# A nanobody against N-(5'-phosphoribosyl)anthranilate isomerase

The surface covered by this nanobody lay across helices and adjoining loops of its target, N-(5'-phosphoribosyl)anthranilate isomerase from Rhodobacterales. It offered a mixture of nonpolar side chains, charged groups and exposed backbone.

Target sequence, possibly a single domain of the protein: MAVLPPQMTADVWLAQLFGSNEARRGGVVKRKVRDVERLVGRKRFLDELDRLGFQAVENGRHFVVFCNALPITRLR

Starting nanobody (VHH), 115 residues: QLQLVESGGGLVQAGGSMRLSCAASRNIGLMAMGWHRQAPGKQRELVAKIIAVKIDYADSVKGRFTISRDNTKNTVYLQMNSLKVEDTAVYYCAASELYSSQPYWGQGTQVTVSS

Predicted complex (target, then binder):
């Protein structure tokens, strides 16, 4: 995806994120907190994570989403 | 296009176990997958579903049935333990993309639990 359309909805944004090759293979995706809050809203985003069963962490200005069910262990 | 083929059904005594398989014609990834069943004279009911990695069960099967997905084989399983006569039904596999309302259905496989 080269350019986001100016009329992008939360549902389209989420579908592009979680329909991506990285997400579909059960990988890890990272997005800016500001973009998520502006384009989707924090509640809608967290509800979607609950619906899909994904875990996520907030690290500074980013959300990091683990598109799998594997346990997360903090090493430091 | 997605085709789903169920297998593994048959006759089993109450208290027994059976594993159903649902083979998909292409990569299923994190698709929403589920098992439904329809007993004679009853409406089709959800048994188990997996949406991406979230798993849910009908109350009547919790603790006895386990849904799982093997993406390397494009297959979803339903492990059924401690089977009861009331589990007798045709079991259907269903699938949809995460952001689509269009379901795909298999042809169904008969499970008969005898006392």
């Amino acid at each position: 995806m080269a350019v986001l359309p100016p009329q992008m909805t939360a549902d389209v944004w989420l579908a592009q994120l979680f329909g991506s090759n990285e997400a579909r293979r059960g990988g890890v995706v990272k997005r800016k907190v500001r973009d998520v809050e502006r384009l989707v809203g924090r509640k809608r985003f967290l509800d979607e994570l609950d619906r899909l069963g994904f875990q996520a962490v907030e690290n500074g200005r980013h959300f990091v989403v683990f598109c799998n069910a594997l346990p997360i262990t903090r090493l430091r | 296009q997605l085709q789903l083929v169920e297998s593994g059904g048959g006759l089993v005594q109450a208290g027994g176990s059976m594993r159903l398989s649902c083979a998909a014609s292409r990569n299923i990834g994190l698709m929403a997958m589920g098992w439904h069943r329809q007993a004679p004279g009853k409406q089709r009911e959800l048994v188990a579903k997996i949406i991406a990695v979230k798993i849910d069960y009908a109350d009547s099967v919790k603790g006895r049935f386990t849904i799982s997905r093997d993406n390397t084989k494009n297959t979803v399983y339903l492990q059924m333990n401690s089977l009861k006569v009331e589990d007798t039904a045709v079991y259907y596999c269903a699938a949809s993309e995460l952001y689509s309302s269009q379901p795909y259905w298999g042809q169904g496989t008969q499970v008969t639990v005898s006392s």

Residues were numbered sequentially along each chain, without an antibody numbering scheme. All structures and binding changes described here were computational predictions rather than experimental observations. Each mutant was made from, and compared with, the best design up to that point, called the parent.

## p.Val53Ala

When p.Val53Ala was introduced into the parent, predicted binding weakened, and the mutation was dropped. Binder Val53, in CDR2, formed a backbone-to-backbone hydrogen bond with target Leu52 and rested against target Gly53, Phe54, Asn68 and Ala69. Alanine kept these partners but probably filled the space less well. Neighbouring binder Lys54 also lost its hydrogen bond to the backbone of target Asp50.

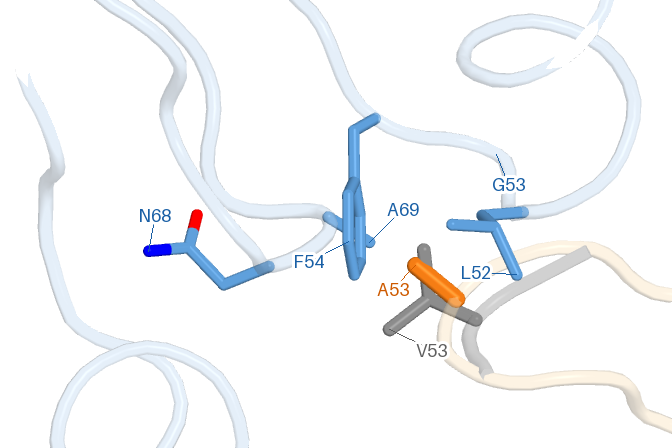
The p.Val53Ala site, with the old side chain in gray, the new one in orange, and target Leu52, Gly53, Phe54, Asn68 and Ala69 in blue. Dashes in these pictures mark polar contacts in a single prediction; the discussion ignores those that don't recur across predictions.

## p.Lys54Arg

Introduced into CDR2, p.Lys54Arg produced essentially no change in computed binding, so the parent stood. Like lysine, arginine hydrogen-bonded to the backbone of target Asp50 and Leu52, although it leaned on target Arg51 instead of Leu52 and Gly53. One long, flexible cation apparently served as well as the other.

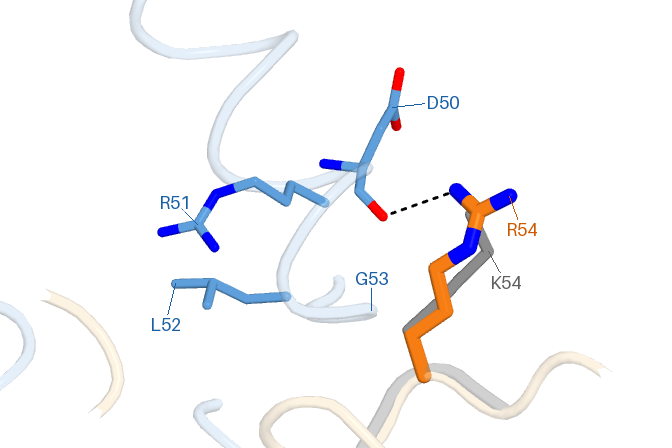
The p.Lys54Arg site with target Asp50, Arg51, Leu52 and Gly53.

## p.Tyr99Asn

After p.Tyr99Asn, the binder was expected to bind far more loosely, and tyrosine was retained. This CDR3 residue had lain against target Leu14, Ala15 and Glu48 and hydrogen-bonded to the glutamate. The mutant could not be placed reliably on the target. Asparagine can form hydrogen bonds, but it presumably lacked the reach and broad nonpolar face of the ring.

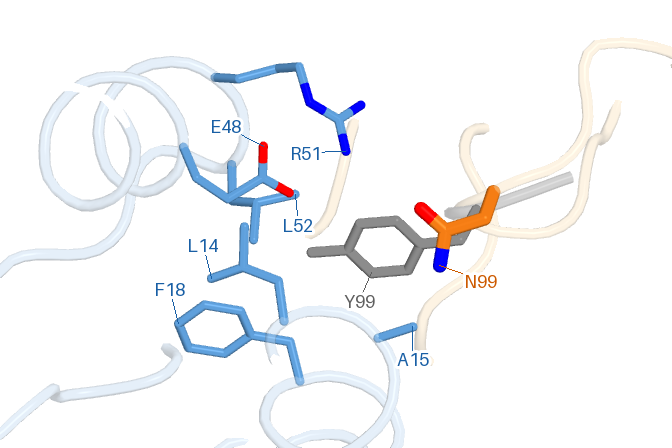
The p.Tyr99Asn mutant laid onto the parent's pose, near target Leu14, Ala15, Phe18 and Glu48.

## p.Ala52Leu/p.Leu98Asp

The predicted affinity conferred by p.Ala52Leu/p.Leu98Asp trailed that of the parent by a wide margin, and the pair was discarded. Binder Ala52 in CDR2 had touched target Leu52 and Phe54, while binder Leu98 in CDR3 met the same target leucine. No dependable structure emerged for the mutant complex. Crowding in CDR2 or a carboxylate beside nonpolar surface could have been responsible, but the effects were not separated.

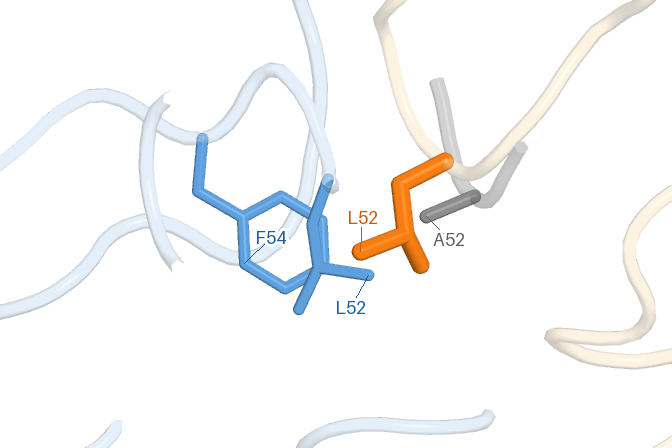
The p.Ala52Leu site, with the mutant laid onto the parent's pose, beside target Leu52 and Phe54.

## p.Lys54Tyr

Modelling suggested that, upon p.Lys54Tyr, the binder lost much of its affinity, so lysine stayed. It had bonded to the backbone of target Asp50 and Leu52 and lain along target Leu52 and Gly53, whereas the mutant's binding geometry was uncertain. Since arginine had been tolerated, the site may have needed positive charge or flexibility, both of which tyrosine removed.

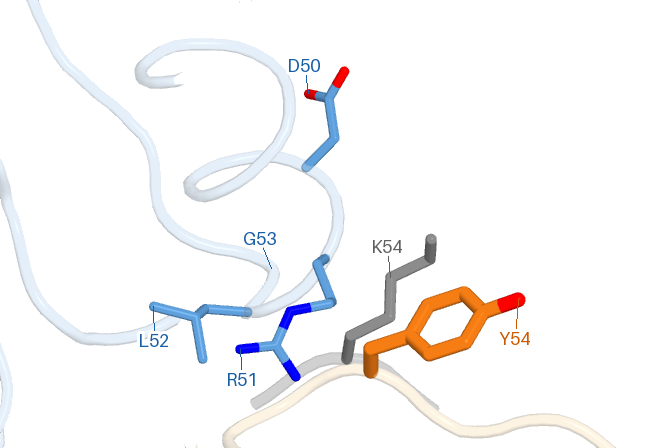
The p.Lys54Tyr site with target Asp50, Arg51, Leu52 and Gly53.

## p.Leu98Ala

When p.Leu98Ala was introduced, computed binding was greatly weakened, and the parent was kept. Binder Leu98 had contacted target Leu52, and the shortened mutant had no well-defined position on the target. No charge had been added, which suggested that removing nonpolar bulk from this part of CDR3 was costly in itself.

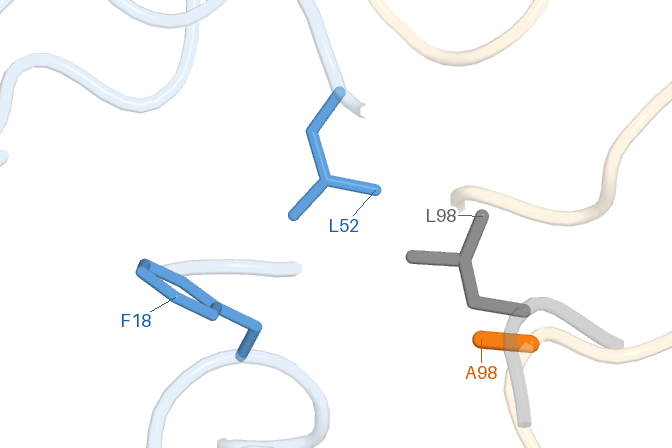
The p.Leu98Ala mutant laid onto the parent's pose, with target Phe18 and Leu52.

## p.Gly29Leu/p.Val53Pro

Introduced together, p.Gly29Leu/p.Val53Pro produced a large loss in predicted binding, and neither was kept. Binder Gly29 in CDR1 had only grazed target Arg24, while binder Val53 paired its backbone with that of target Leu52. The mutant's contacts could not be assigned with confidence. Proline lacks an amide hydrogen and restricts the chain, so it might have disrupted that pairing, although leucine in place of a flexible glycine could also have contributed.

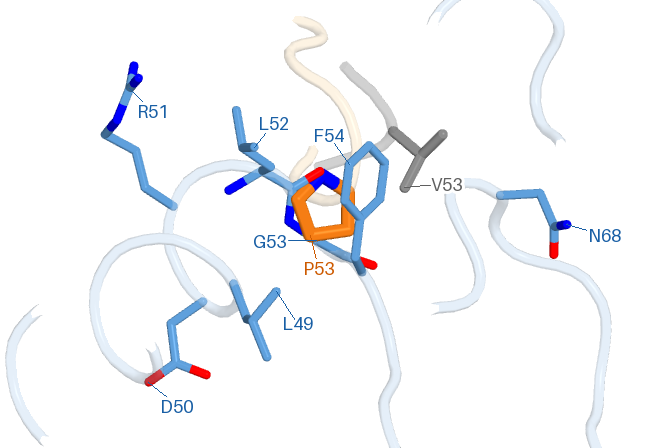
The p.Val53Pro site, with the mutant laid onto the parent's pose, near target Leu52, Gly53, Phe54 and Asn68.

## p.Pro103Asp

After p.Pro103Asp, the binder was predicted to bind more tightly, and this mutant became the parent. Neither residue at this CDR3 position made a persistent contact with the target, but the interface shifted elsewhere. Binder Leu30 moved from target Arg24 and Phe54 to target Gly19, binder Ile51 gained contact with target Arg51 and Leu52, and binder Leu98 left target Leu52. Replacing proline may have let the loop settle differently, though no direct contact explained the gain.

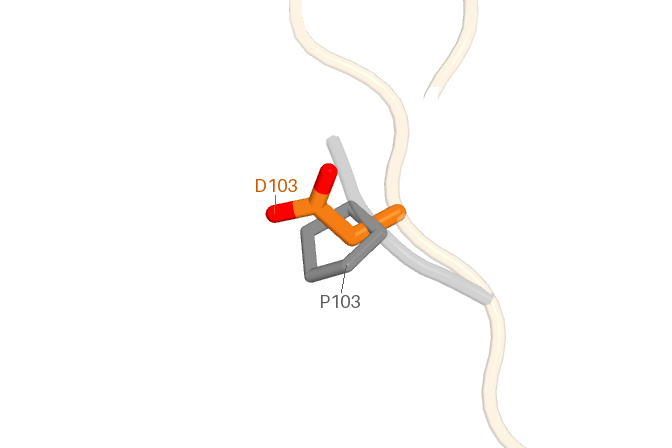
The p.Pro103Asp site, with the old binder laid onto the new pose and no target residue near enough to draw.

## p.Ala52Lys

The computed affinity conferred by p.Ala52Lys roughly equalled that of the parent, which remained in place. Lysine preserved alanine's contacts with target Leu52 and Phe54 and added a hydrogen bond to the backbone of target Phe18. Binder Leu30 gained contact with target Ala15, while binder Ile51 parted from target Arg51. That loss, or the cost of desolvating lysine, may have offset the new bond.

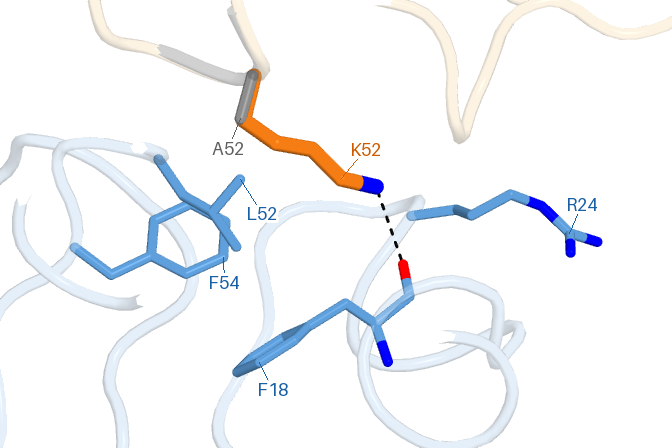
The p.Ala52Lys site with target Phe18, Arg24, Leu52 and Phe54.

## p.Asn27Asp

Modelling suggested that, upon p.Asn27Asp, the binder gained affinity, and the mutation was carried forward. Binder Asn27 in CDR1 had made only glancing contact with target Arg24, whereas aspartate formed a salt bridge with it. Binder Leu30 also came against target Ala15. Because asparagine and aspartate are nearly the same size, charge complementarity was the likeliest explanation.

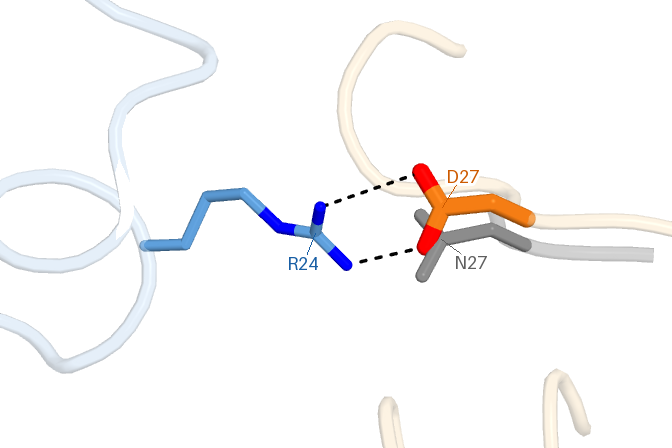
The p.Asn27Asp site with target Arg24.

## p.Gly29Asp/p.Ala52Lys

When p.Gly29Asp/p.Ala52Lys was introduced, predicted binding improved, and the double mutant became the parent. Where glycine had scarcely reached target Arg24, binder Asp29 lay against it and formed a salt bridge. Binder Lys52 kept alanine's contacts with target Leu52 and Phe54, and also touched target Phe18 and hydrogen-bonded to its backbone. Binder Lys54 gained contact with target Leu52.

The earlier neutrality of p.Ala52Lys pointed toward the aspartate as the source of the gain. That result came from a different parent, however, and the two mutations may have acted together.

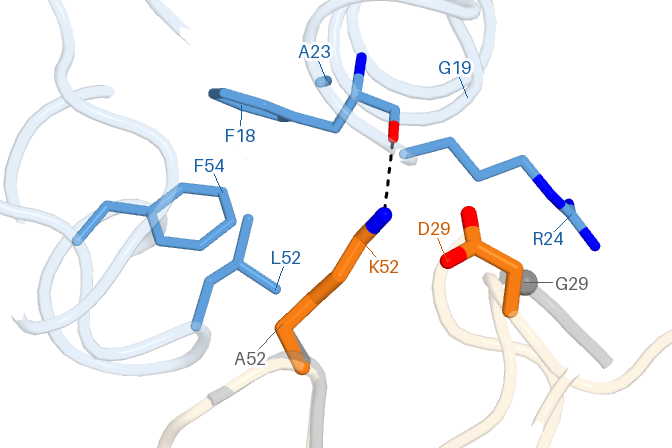
The p.Gly29Asp/p.Ala52Lys sites with target Phe18, Arg24, Leu52 and Phe54.

## p.Asp27Glu/p.Leu98Ile

Introduced into this parent, p.Asp27Glu/p.Leu98Ile produced a loss in modelled binding and was set aside. Binder Glu27 maintained the salt bridge to target Arg24, but binder Asp29 lost its own. Binder Leu98 by now rested on target Arg51 and hydrogen-bonded to it through the binder backbone. Isoleucine kept only the bond, and binder Ile51 lost contact with target Arg51 and Leu52. Either the longer acid or the altered branching could have disturbed the fit.

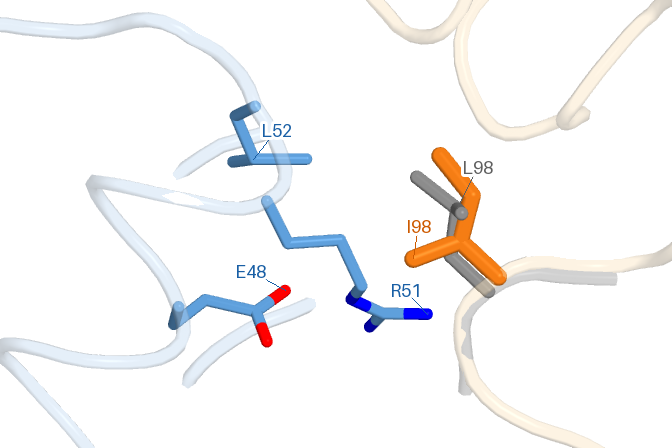
The p.Leu98Ile site with target Glu48, Arg51 and Leu52.

## p.Asp29Glu

After p.Asp29Glu, the binder was expected to bind more loosely, so aspartate stayed. Glutamate still touched target Arg24 but no longer formed the salt bridge. With the charge unchanged, the extra methylene probably carried the carboxylate out of position.

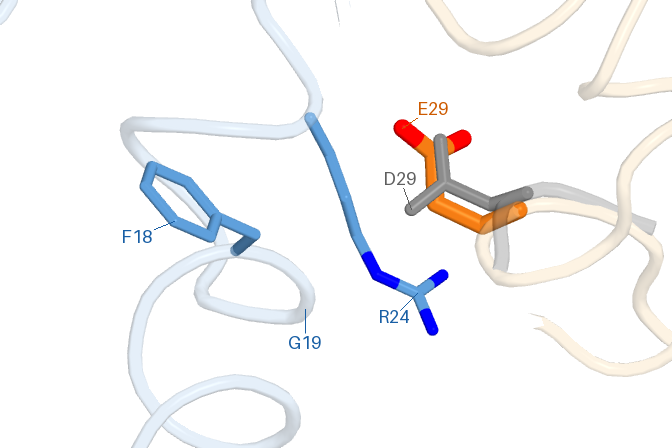
The p.Asp29Glu site with target Phe18, Gly19 and Arg24.

## p.Val53Pro/p.Tyr99Gln

The predicted affinity conferred by p.Val53Pro/p.Tyr99Gln fell far below that of the parent, and both mutations were dropped. Binder Val53 had bonded to the backbone of target Leu52 and nestled against the adjoining loops, while binder Tyr99 spanned target Asp11, Leu14, Ala15 and Glu48. The mutant gave no trustworthy arrangement of the complex. Disrupted backbone pairing and removal of the ring were both plausible causes, and neither was isolated.

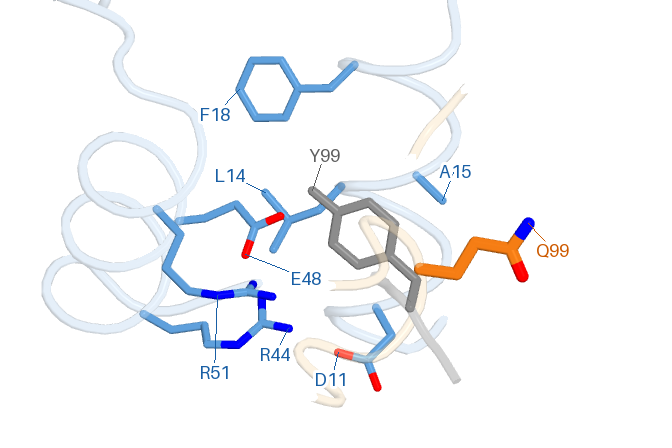
The p.Tyr99Gln site with target Asp11, Leu14, Ala15 and Glu48.

## p.Leu98Asn

Modelling suggested that, upon p.Leu98Asn, the binder suffered a large loss of affinity, and leucine was retained. Asparagine only brushed target Arg51 and Leu52, without leucine's close contact and backbone hydrogen bond to the arginine. Binder Ile51 also separated from both target residues. Taken with the alanine mutant, this implied that leucine's nonpolar bulk supported the surrounding interface.

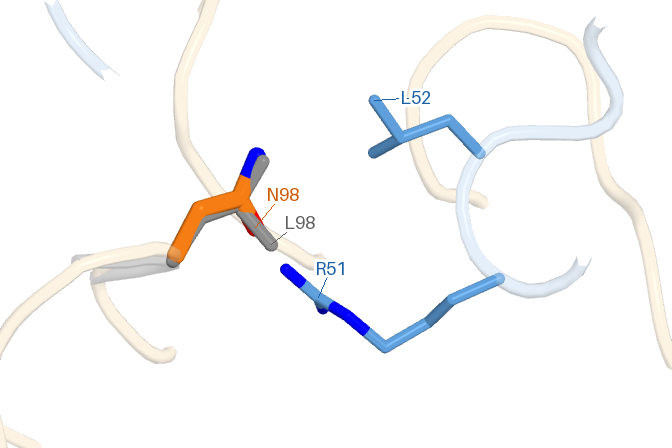
The p.Leu98Asn site with target Arg51 and Leu52.

## p.Val53Ile/p.Tyr99Phe

When p.Val53Ile/p.Tyr99Phe was introduced, computed binding weakened, and the parent was kept. Isoleucine preserved valine's loop contacts but lost the backbone bond to target Leu52. Binder Lys54 likewise lost its bond and packing with that leucine, bonding to the backbone of target Asp50 instead. Phenylalanine kept tyrosine's neighbours and, like binder Leu30, gained contact with target Phe18, but it had no hydroxyl to bond to target Glu48. The added nonpolar contact apparently did not repay the lost bonds, though the cost could not be assigned to either mutation.

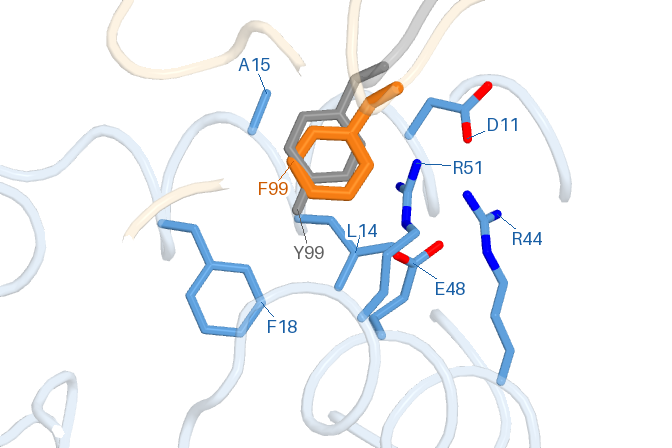
The p.Tyr99Phe site with target Asp11, Leu14, Ala15, Phe18 and Glu48.

## The resulting design and the target's preferences

The best design overall carried p.Asn27Asp/p.Gly29Asp/p.Ala52Lys/p.Pro103Asp. It was predicted to bind far better than the starting nanobody, and its interface was modelled with confidence.

Final sequence: QLQLVESGGGLVQAGGSMRLSCAASRDIDLMAMGWHRQAPGKQRELVAKIIKVKIDYADSVKGRFTISRDNTKNTVYLQMNSLKVEDTAVYYCAASELYSSQDYWGQGTQVTVSS

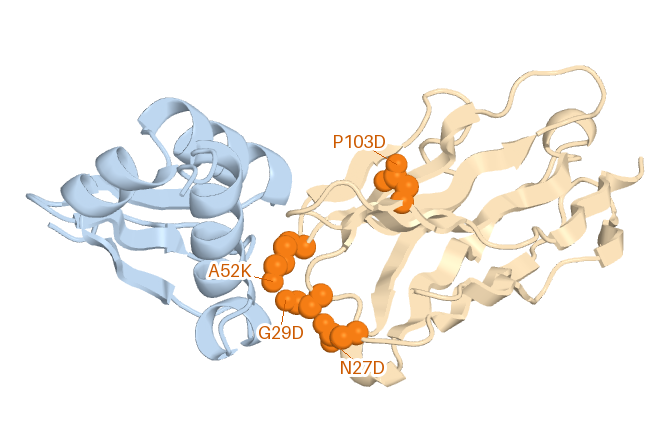
The whole final complex, with the target in pale blue, the binder in pale orange and the side chains that differ from the start as orange spheres.

The predictions favoured preserving a core built from CDR2 and CDR3. In CDR2, this meant valine at position 53, fitted against the target loops, and a flexible cation at 54, both paired with the backbone of target Leu52. In CDR3, it meant leucine at 98 against target Arg51, which binder Ile51 also touched, and tyrosine at 99, with its ring on target Leu14 and Ala15 and a hydrogen bond to target Glu48.

The predicted gains came from around that core. Target Arg24 was best matched by short acidic side chains at binder positions 27 and 29. Binder position 52 accepted alanine or lysine, the latter reaching the backbone of target Phe18, and aspartate was preferred to proline at binder position 103 despite making no lasting contact.

The predictions argued against shrinking binder Val53, placing tyrosine at 54, lengthening the acid at 29, and substituting small or amide side chains at 98 or 99. Proline at 53 and the conservative replacements at 27, 53, 98 and 99 also appeared in disfavoured mutants, although only alongside a second mutation. On this modelled surface, a side chain needed suitable length and shape as well as suitable chemistry.